# Designing a minibinder against YiaD

The target is the OmpA-like domain of the probable lipoprotein YiaD from Escherichia coli.

Target sequence: GDNIILNMPNNVTFDSSSATLKPAGANTLTGVAMVLKEYPKTAVNVIGYTDSTGGHDLNMRLSQQRADSVASALITQGVDASRIRTQGLGPANPIASNSTAEGKAQNRRVEITLSPL

Starting binder: QSKREYMREVRRSLVKLMEERAEKGLIMLMEVILERGGESLMPFSTAGLKREQLRKLFKKVKKELKELIKEELEEEEEEQ

In silico complex, binder last:
């Protein structure tokens, strides 16, 4: 397909164990919002992920809260809320091994998928 | 305008954004991945890179995106 995936690592985007955006994460999203406003016929799907450690319910809630924080930042910058969907999927869909520190760091991410409306 | 052409413009705008921020020394904390083929077009964190290293990095990314767009156009011409 024609989708674009923006991969934002959690450790540089959010404060530890929090859905609060670090300044650099918020700054990145301000730039993304400018592009999204220029191209209004794009759908925005924000999915939060964790690694496999910790409680499942906590991971599901935190990943959802993080996806919501990203969406809120885009909306505050002028992206129409109707274009944005969020989901927290916790430890689902690992992209690397959950058995190594490096792999877990890669799995801890938010993916913003841009697709044509 | 086709959906493919529209998304190519979105990709160009994202690359332009990255170039503009790199010239100002600003950090972009994201990786851009084209779902077609799954290749990464954008580098990871640019924290700690010097201005010249940033310029070289974003020139490489821009070249790779330009090549992907060219390949798509050639495929469309062959399908005509």
């Amino acid at each position: 397909g024609d989708n674009i995936i923006l991969n934002m690592p959690n450790n540089v985007t959010f404060d530890s164990s929090s859905a609060t955006l670090k300044p650099a994460g918020a700054n990145t999203l301000t730039g993304v919002a400018m592009v999204l406003k220029e191209y209004p016929k794009t759908a925005v799907n924000v999915i939060g992920y964790t690694d496999s450690t910790g409680g499942h319910d906590l991971n599901m809630r935190l990943s959802q809260q993080r996806a919501d924080s990203v969406a809120s930042a885009l909306i505050t910058q002028g992206v129409d809320a109707s274009r944005i969907r969020t989901q927290g999927l916790g430890p689902a869909n690992p992209i690397a091994s959950n058995s190594t520190a490096e792999g877990k760091a890669q799995n801890r991410r938010v993916e913003i998928t841009l697709s044509p409306l | 305008q086709s959906k493919r052409e529209y998304m190519r413009e979105v990709r160009r705008s994202l690359v332009k954004l990255m170039e503009e921020r790199a010239e100002k020394g600003l950090i972009m904390l994201m990786e851009v991945i084209l779902e077609r083929g799954g290749e990464s077009l954008m580098p990871f964190s640019t924290a700690g890179l010097k201005r010249e290293q940033l310029r070289k990095l974003f020139k490489k990314v821009k070249k790779e995106l330009k090549e992907l767009i060219k390949e798509e156009l050639e495929e469309e011409e062959e399908e005509q």

Every structure and binding change described here is a computed prediction, unconfirmed by experiment.

## The binder's first helix

Problem: Binder Met7, in the first helix, rests against target Asp2, Ile4, Thr42, Leu114, Ser115 and Pro116. Should we worry that Met7Asn might wreck binding?

Solution: Yes, binding is predicted to worsen greatly. The candidate has no reliable modelled placement, so its contacts are unknown. Short, polar asparagine probably cannot fill this largely nonpolar pocket.

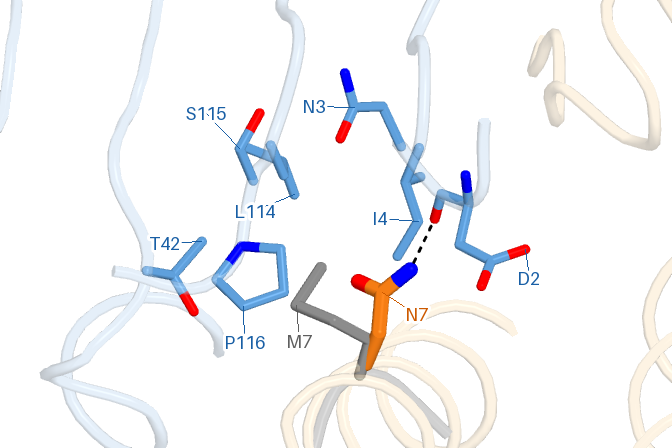
Met7Asn beside target Ile4, Thr42 and Pro116, with the old side chain gray, the new one orange and target residues blue. Throughout, dashed lines are the polar contacts of just the one model drawn; a bond that most other predictions lack is treated as absent in the text.

Problem: Met7Leu puts leucine into the same pocket. Is this swap affinity-enhancing, affinity-reducing or neutral?

Solution: Affinity-reducing, by prediction. Leucine keeps target Asp2, Ile4, Ser115 and Pro116 but misses Thr42 and Leu114. It is suitably greasy, yet seems to lack methionine's reach.

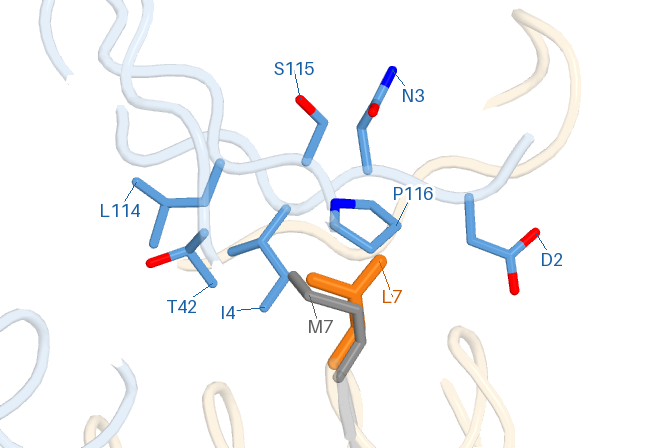
Met7Leu among target Ile4, Thr42, Leu114 and Pro116.

## Around the start of the target chain

Problem: Binder Gly37, in the loop after the first strand, has no lasting target contact. Does Gly37Asp favor or disfavor binding?

Solution: It strongly favors predicted binding, and this candidate becomes the current lead. Aspartate only grazes target Gly1, while binder Ile27 gains a backbone hydrogen bond to target Asn27 and binder Leu34 meets target Asp2. Replacing flexible glycine may steady the loop, but the contacts hardly explain so large a gain.

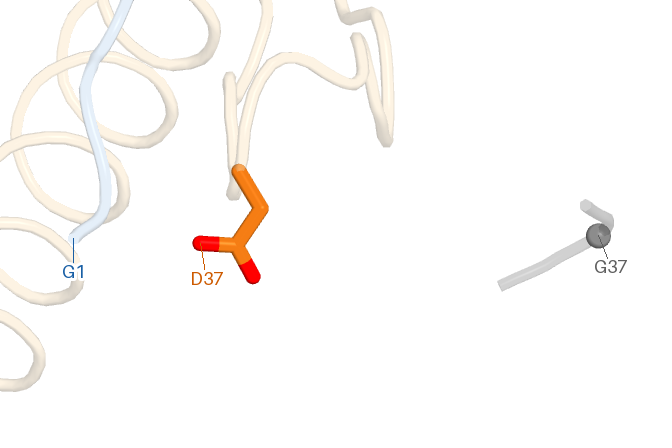
Gly37Asp near target Gly1, with the old binder overlaid on the new pose.

Problem: Binder Arg4, in the first helix, lies against target Asp2 and forms a salt bridge with it. Is Arg4Trp cause for concern?

Solution: No, it seems to leave computed binding alone, and the current lead keeps arginine. Tryptophan still touches target Asp2, and binder Asp37 gains a backbone hydrogen bond with target Gly1. The salt bridge appears dispensable, or its loss is offset.

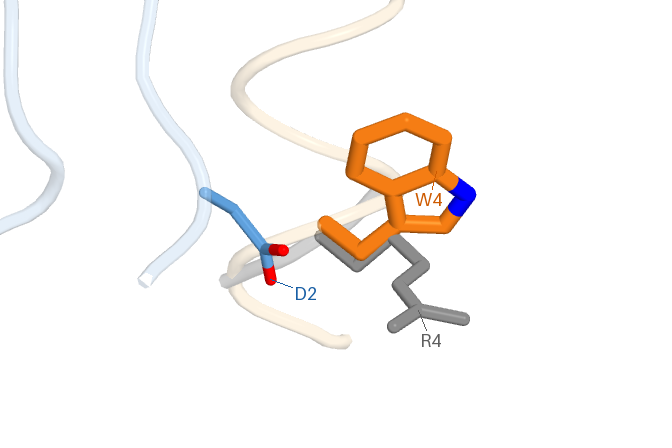
Arg4Trp beside target Asp2.

## The binder's loop along the target helix

Problem: Binder Met28 lies in a loop against the target's helical Thr28 and Gly31. Would you class Met28Gln as enhancing, reducing or neutral?

Solution: Reducing, with a large predicted loss of affinity. Glutamine hydrogen-bonds to target Thr28 but gives up the packing, and binder Ile27 loses its bond to target Asn27. This surface probably prefers nonpolar cover.

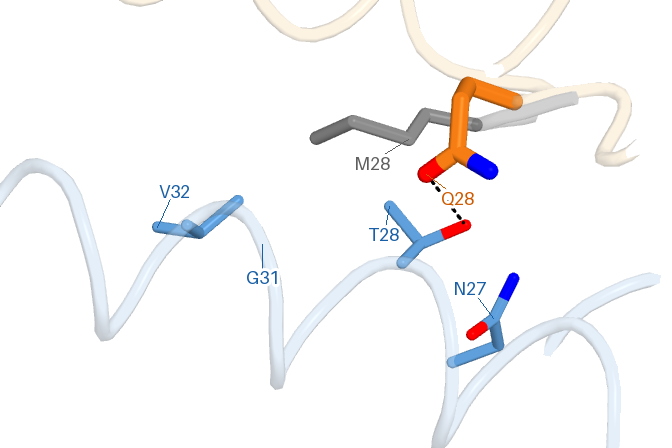
Met28Gln with target Asn27, Thr28, Gly31 and Val32.

Problem: In the same loop, binder Met30 touches target Leu6, Thr28 and Val32. Does Met30Leu help or hinder binding?

Solution: It hinders predicted binding severely. Leucine keeps target Thr28 and Val32 but trades Leu6 for Met8, and binder Ile27 again loses its backbone bond. Since both side chains are nonpolar, shape is the likely cause.

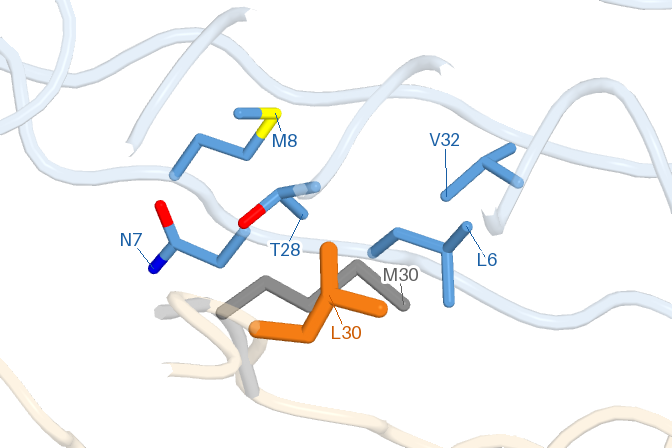
Met30Leu among target Leu6, Met8, Thr28 and Val32.

## Helix and strand around target Ile4

Problem: Binder Met7 still occupies the pocket that includes target Asp2, Ile4 and Pro116. Should we fear for binding with Met7Asp?

Solution: Yes, it is expected to become far weaker, and no dependable bound arrangement emerges. Aspartate is short like asparagine, and its charge may be both costly to bury and repelled by target Asp2.

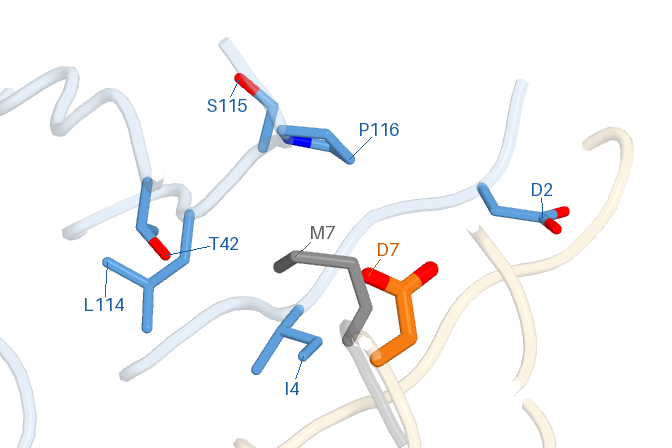
Met7Asp near target Asp2, Ile4, Leu114 and Pro116.

Problem: Binder Leu34, on the first strand, contacts target Asp2. Does Leu34Tyr count as affinity-enhancing, affinity-reducing or neutral?

Solution: Affinity-enhancing in the prediction, so it joins Gly37Asp in the current lead. Tyrosine settles against target Ile4, plausibly a better partner for a ring than Asp2 is for leucine. Binder Leu17 also gains target Met34 and Val35, although binder Met7 loses target Thr42 and Ser115.

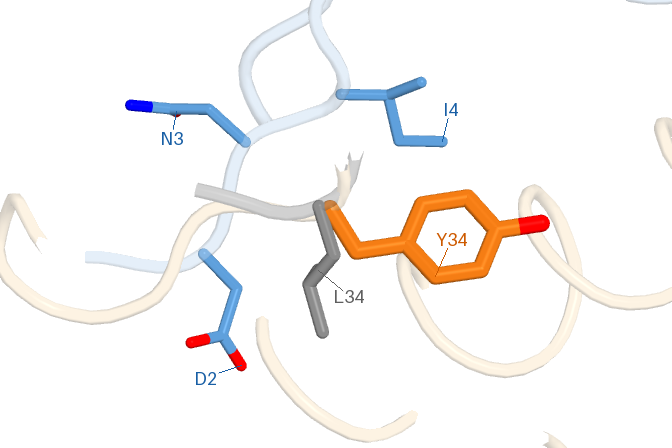
Leu34Tyr beside target Asp2, Asn3 and Ile4.

## The target helix and its surroundings

Problem: The backbone of binder loop residue Ile27 hydrogen-bonds to target Asn27. Is Ile27Pro favorable or unfavorable?

Solution: Unfavorable for predicted binding, so isoleucine stays. Proline loses that bond and merely brushes target Thr28. It has no backbone amide hydrogen and restricts the loop's shape, either of which could account for the loss.

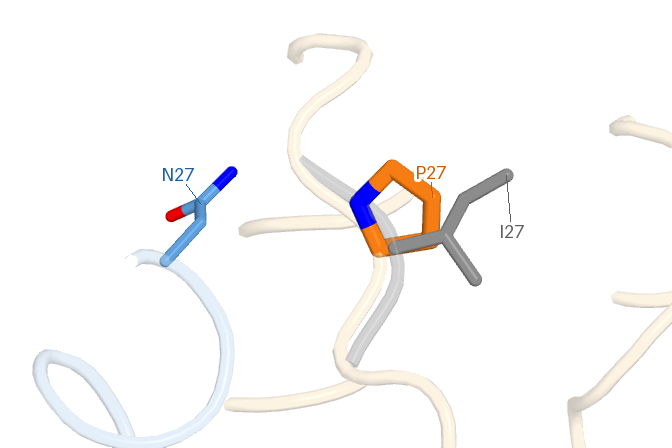
Ile27Pro next to target Asn27.

Problem: One candidate combines Ser13Ala, Leu26Asn, Tyr34Phe and Ala47Leu. In the binder's first helix, Ser13 hydrogen-bonds to target Glu38 and touches target Tyr39, while its strand residue Tyr34 meets target Ile4. In the binder's loops, Leu26 skims target Asn27 and Ala47 has no regular partner. Should so much change worry us?

Solution: No, predicted binding improves slightly, and all four swaps enter the current lead. Binder Ala13 keeps target Tyr39 without the Glu38 bond, binder Asn26 still skims target Asn27, and binder Phe34 keeps target Ile4. Binder Leu47 reaches target Pro9, a nonpolar contact that may help, but no single swap can be credited.

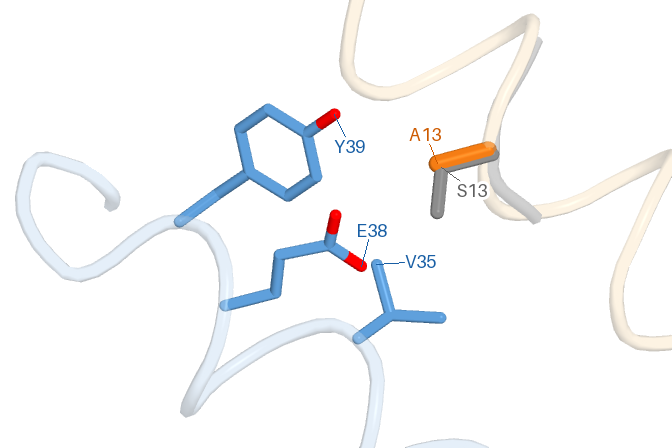
Ser13Ala with target Val35, Glu38 and Tyr39.

Problem: Binder Met28 now covers target Thr28, Gly31 and Val32. How would you classify the effect of Met28Phe on affinity?

Solution: Neutral, as computed, so methionine stays. Phenylalanine covers the same target residues. Set beside the glutamine result, this suggests that nonpolar character matters more here than exact shape.

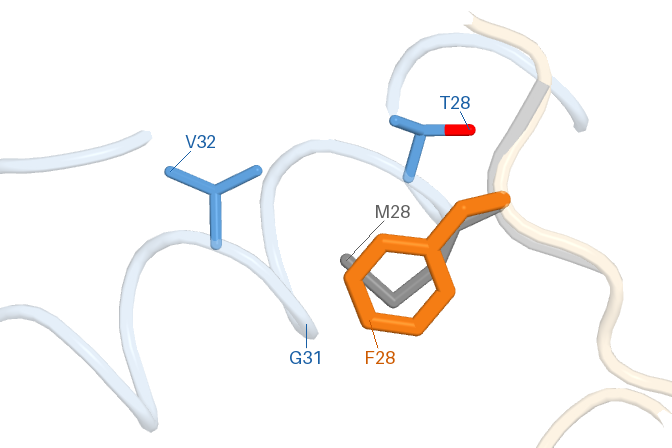
Met28Phe against target Thr28, Gly31 and Val32.

Problem: Consider Lys3Tyr, Arg21Asn, Leu29Tyr and Ile33Trp together. From the binder's first helix, Lys3 touches target Pro116, while Arg21 hydrogen-bonds to target Asn27 and touches target Gly31. Binder loop residue Leu29 meets target Val12, and the backbones of binder Leu29 and strand residue Ile33 bond to target Thr28 and Ile5, respectively. Does the combination favor or disfavor binding?

Solution: It is predicted to do neither and is not carried forward. Binder Tyr3 adds target Asp2, binder Tyr29 trades target Val12 for Ala24, and binder Trp33 leans on target Ile5. The backbone bonds at binder positions 29 and 33 persist, but the shorter Asn21 loses the bonds to target Asn27. Gains and losses may cancel.

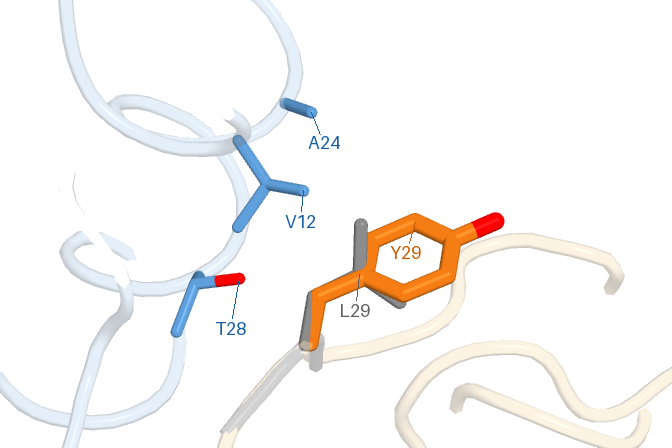
Leu29Tyr near target Val12, Ala24 and Thr28.

## Pockets beside the target's strands

Problem: In the current lead, binder Met7 touches target Asp2, Ile4 and Pro116. Should we expect Met7Arg to ruin binding?

Solution: No, modelled binding is about the same, and methionine is retained. Arginine loses target Ile4, keeps Asp2 and Pro116, and hydrogen-bonds to the backbone of target Leu117. Its long, flexible stem may mimic methionine in a way asparagine, aspartate and leucine cannot, though those swaps belong to earlier leads.

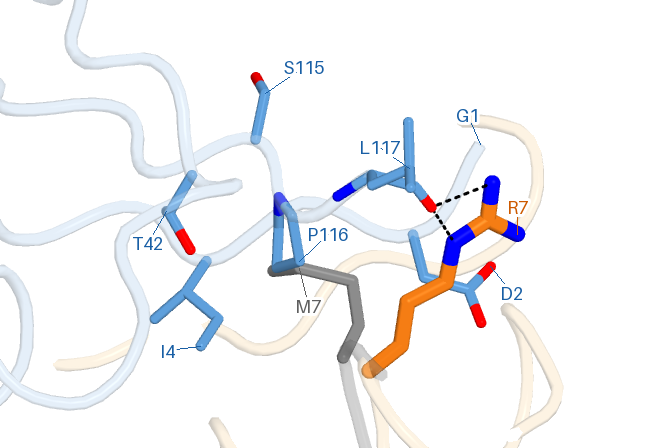
Met7Arg among target Asp2, Ile4, Pro116 and Leu117.

Problem: Binder loop residue Met30 now rests on target Leu6 and Val32. Is Met30Val enhancing, reducing or neutral?

Solution: Neutral for predicted affinity, leaving the current lead unchanged. Valine loses target Val32 but holds Leu6. Leucine, in an earlier lead, does the reverse and fares far worse, so target Leu6 may be the more important partner.

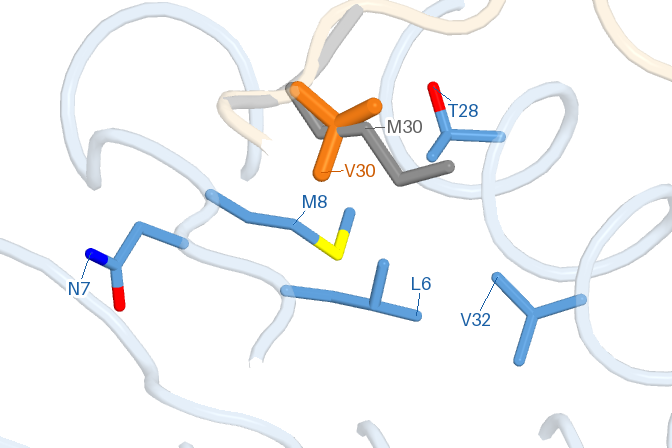
Met30Val with target Leu6, Met8 and Val32.

## What the target wants from a binder

The best design overall carries Ser13Ala, Leu26Asn, Leu34Phe, Gly37Asp and Ala47Leu, and is predicted to bind far better than the start.

Final binder: QSKREYMREVRRALVKLMEERAEKGNIMLMEVIFERDGESLMPFSTLGLKREQLRKLFKKVKKELKELIKEELEEEEEEQ

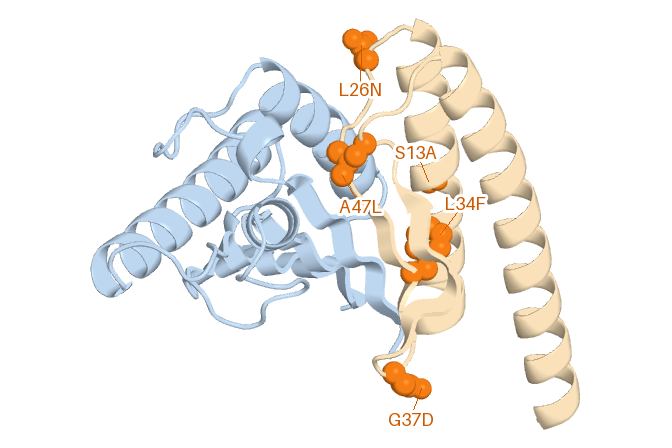
The final complex, with the target pale blue, the binder pale orange and side chains that differ from the start as orange spheres.

The predictions favor a binder whose strand pairs through the backbones of Glu31, Ile33 and Glu35 with target Asn7, Ile5 and Asn3. They prefer an aromatic ring at binder position 34, against target Ile4, and strongly prefer aspartate to glycine at position 37. Alongside, the binder's helix lays Tyr6 and Val10 on target Tyr39, and its Leu17 on target Gly31, Met34 and Val35.

Binder position 7 does best with a long, flexible side chain, methionine or arginine. Position 28 suits nonpolar methionine or phenylalanine, and position 30 suits methionine or valine in contact with target Leu6. The predictions argue against asparagine, aspartate and, less sharply, leucine at binder position 7, as well as proline at 27, glutamine at 28 and leucine at 30.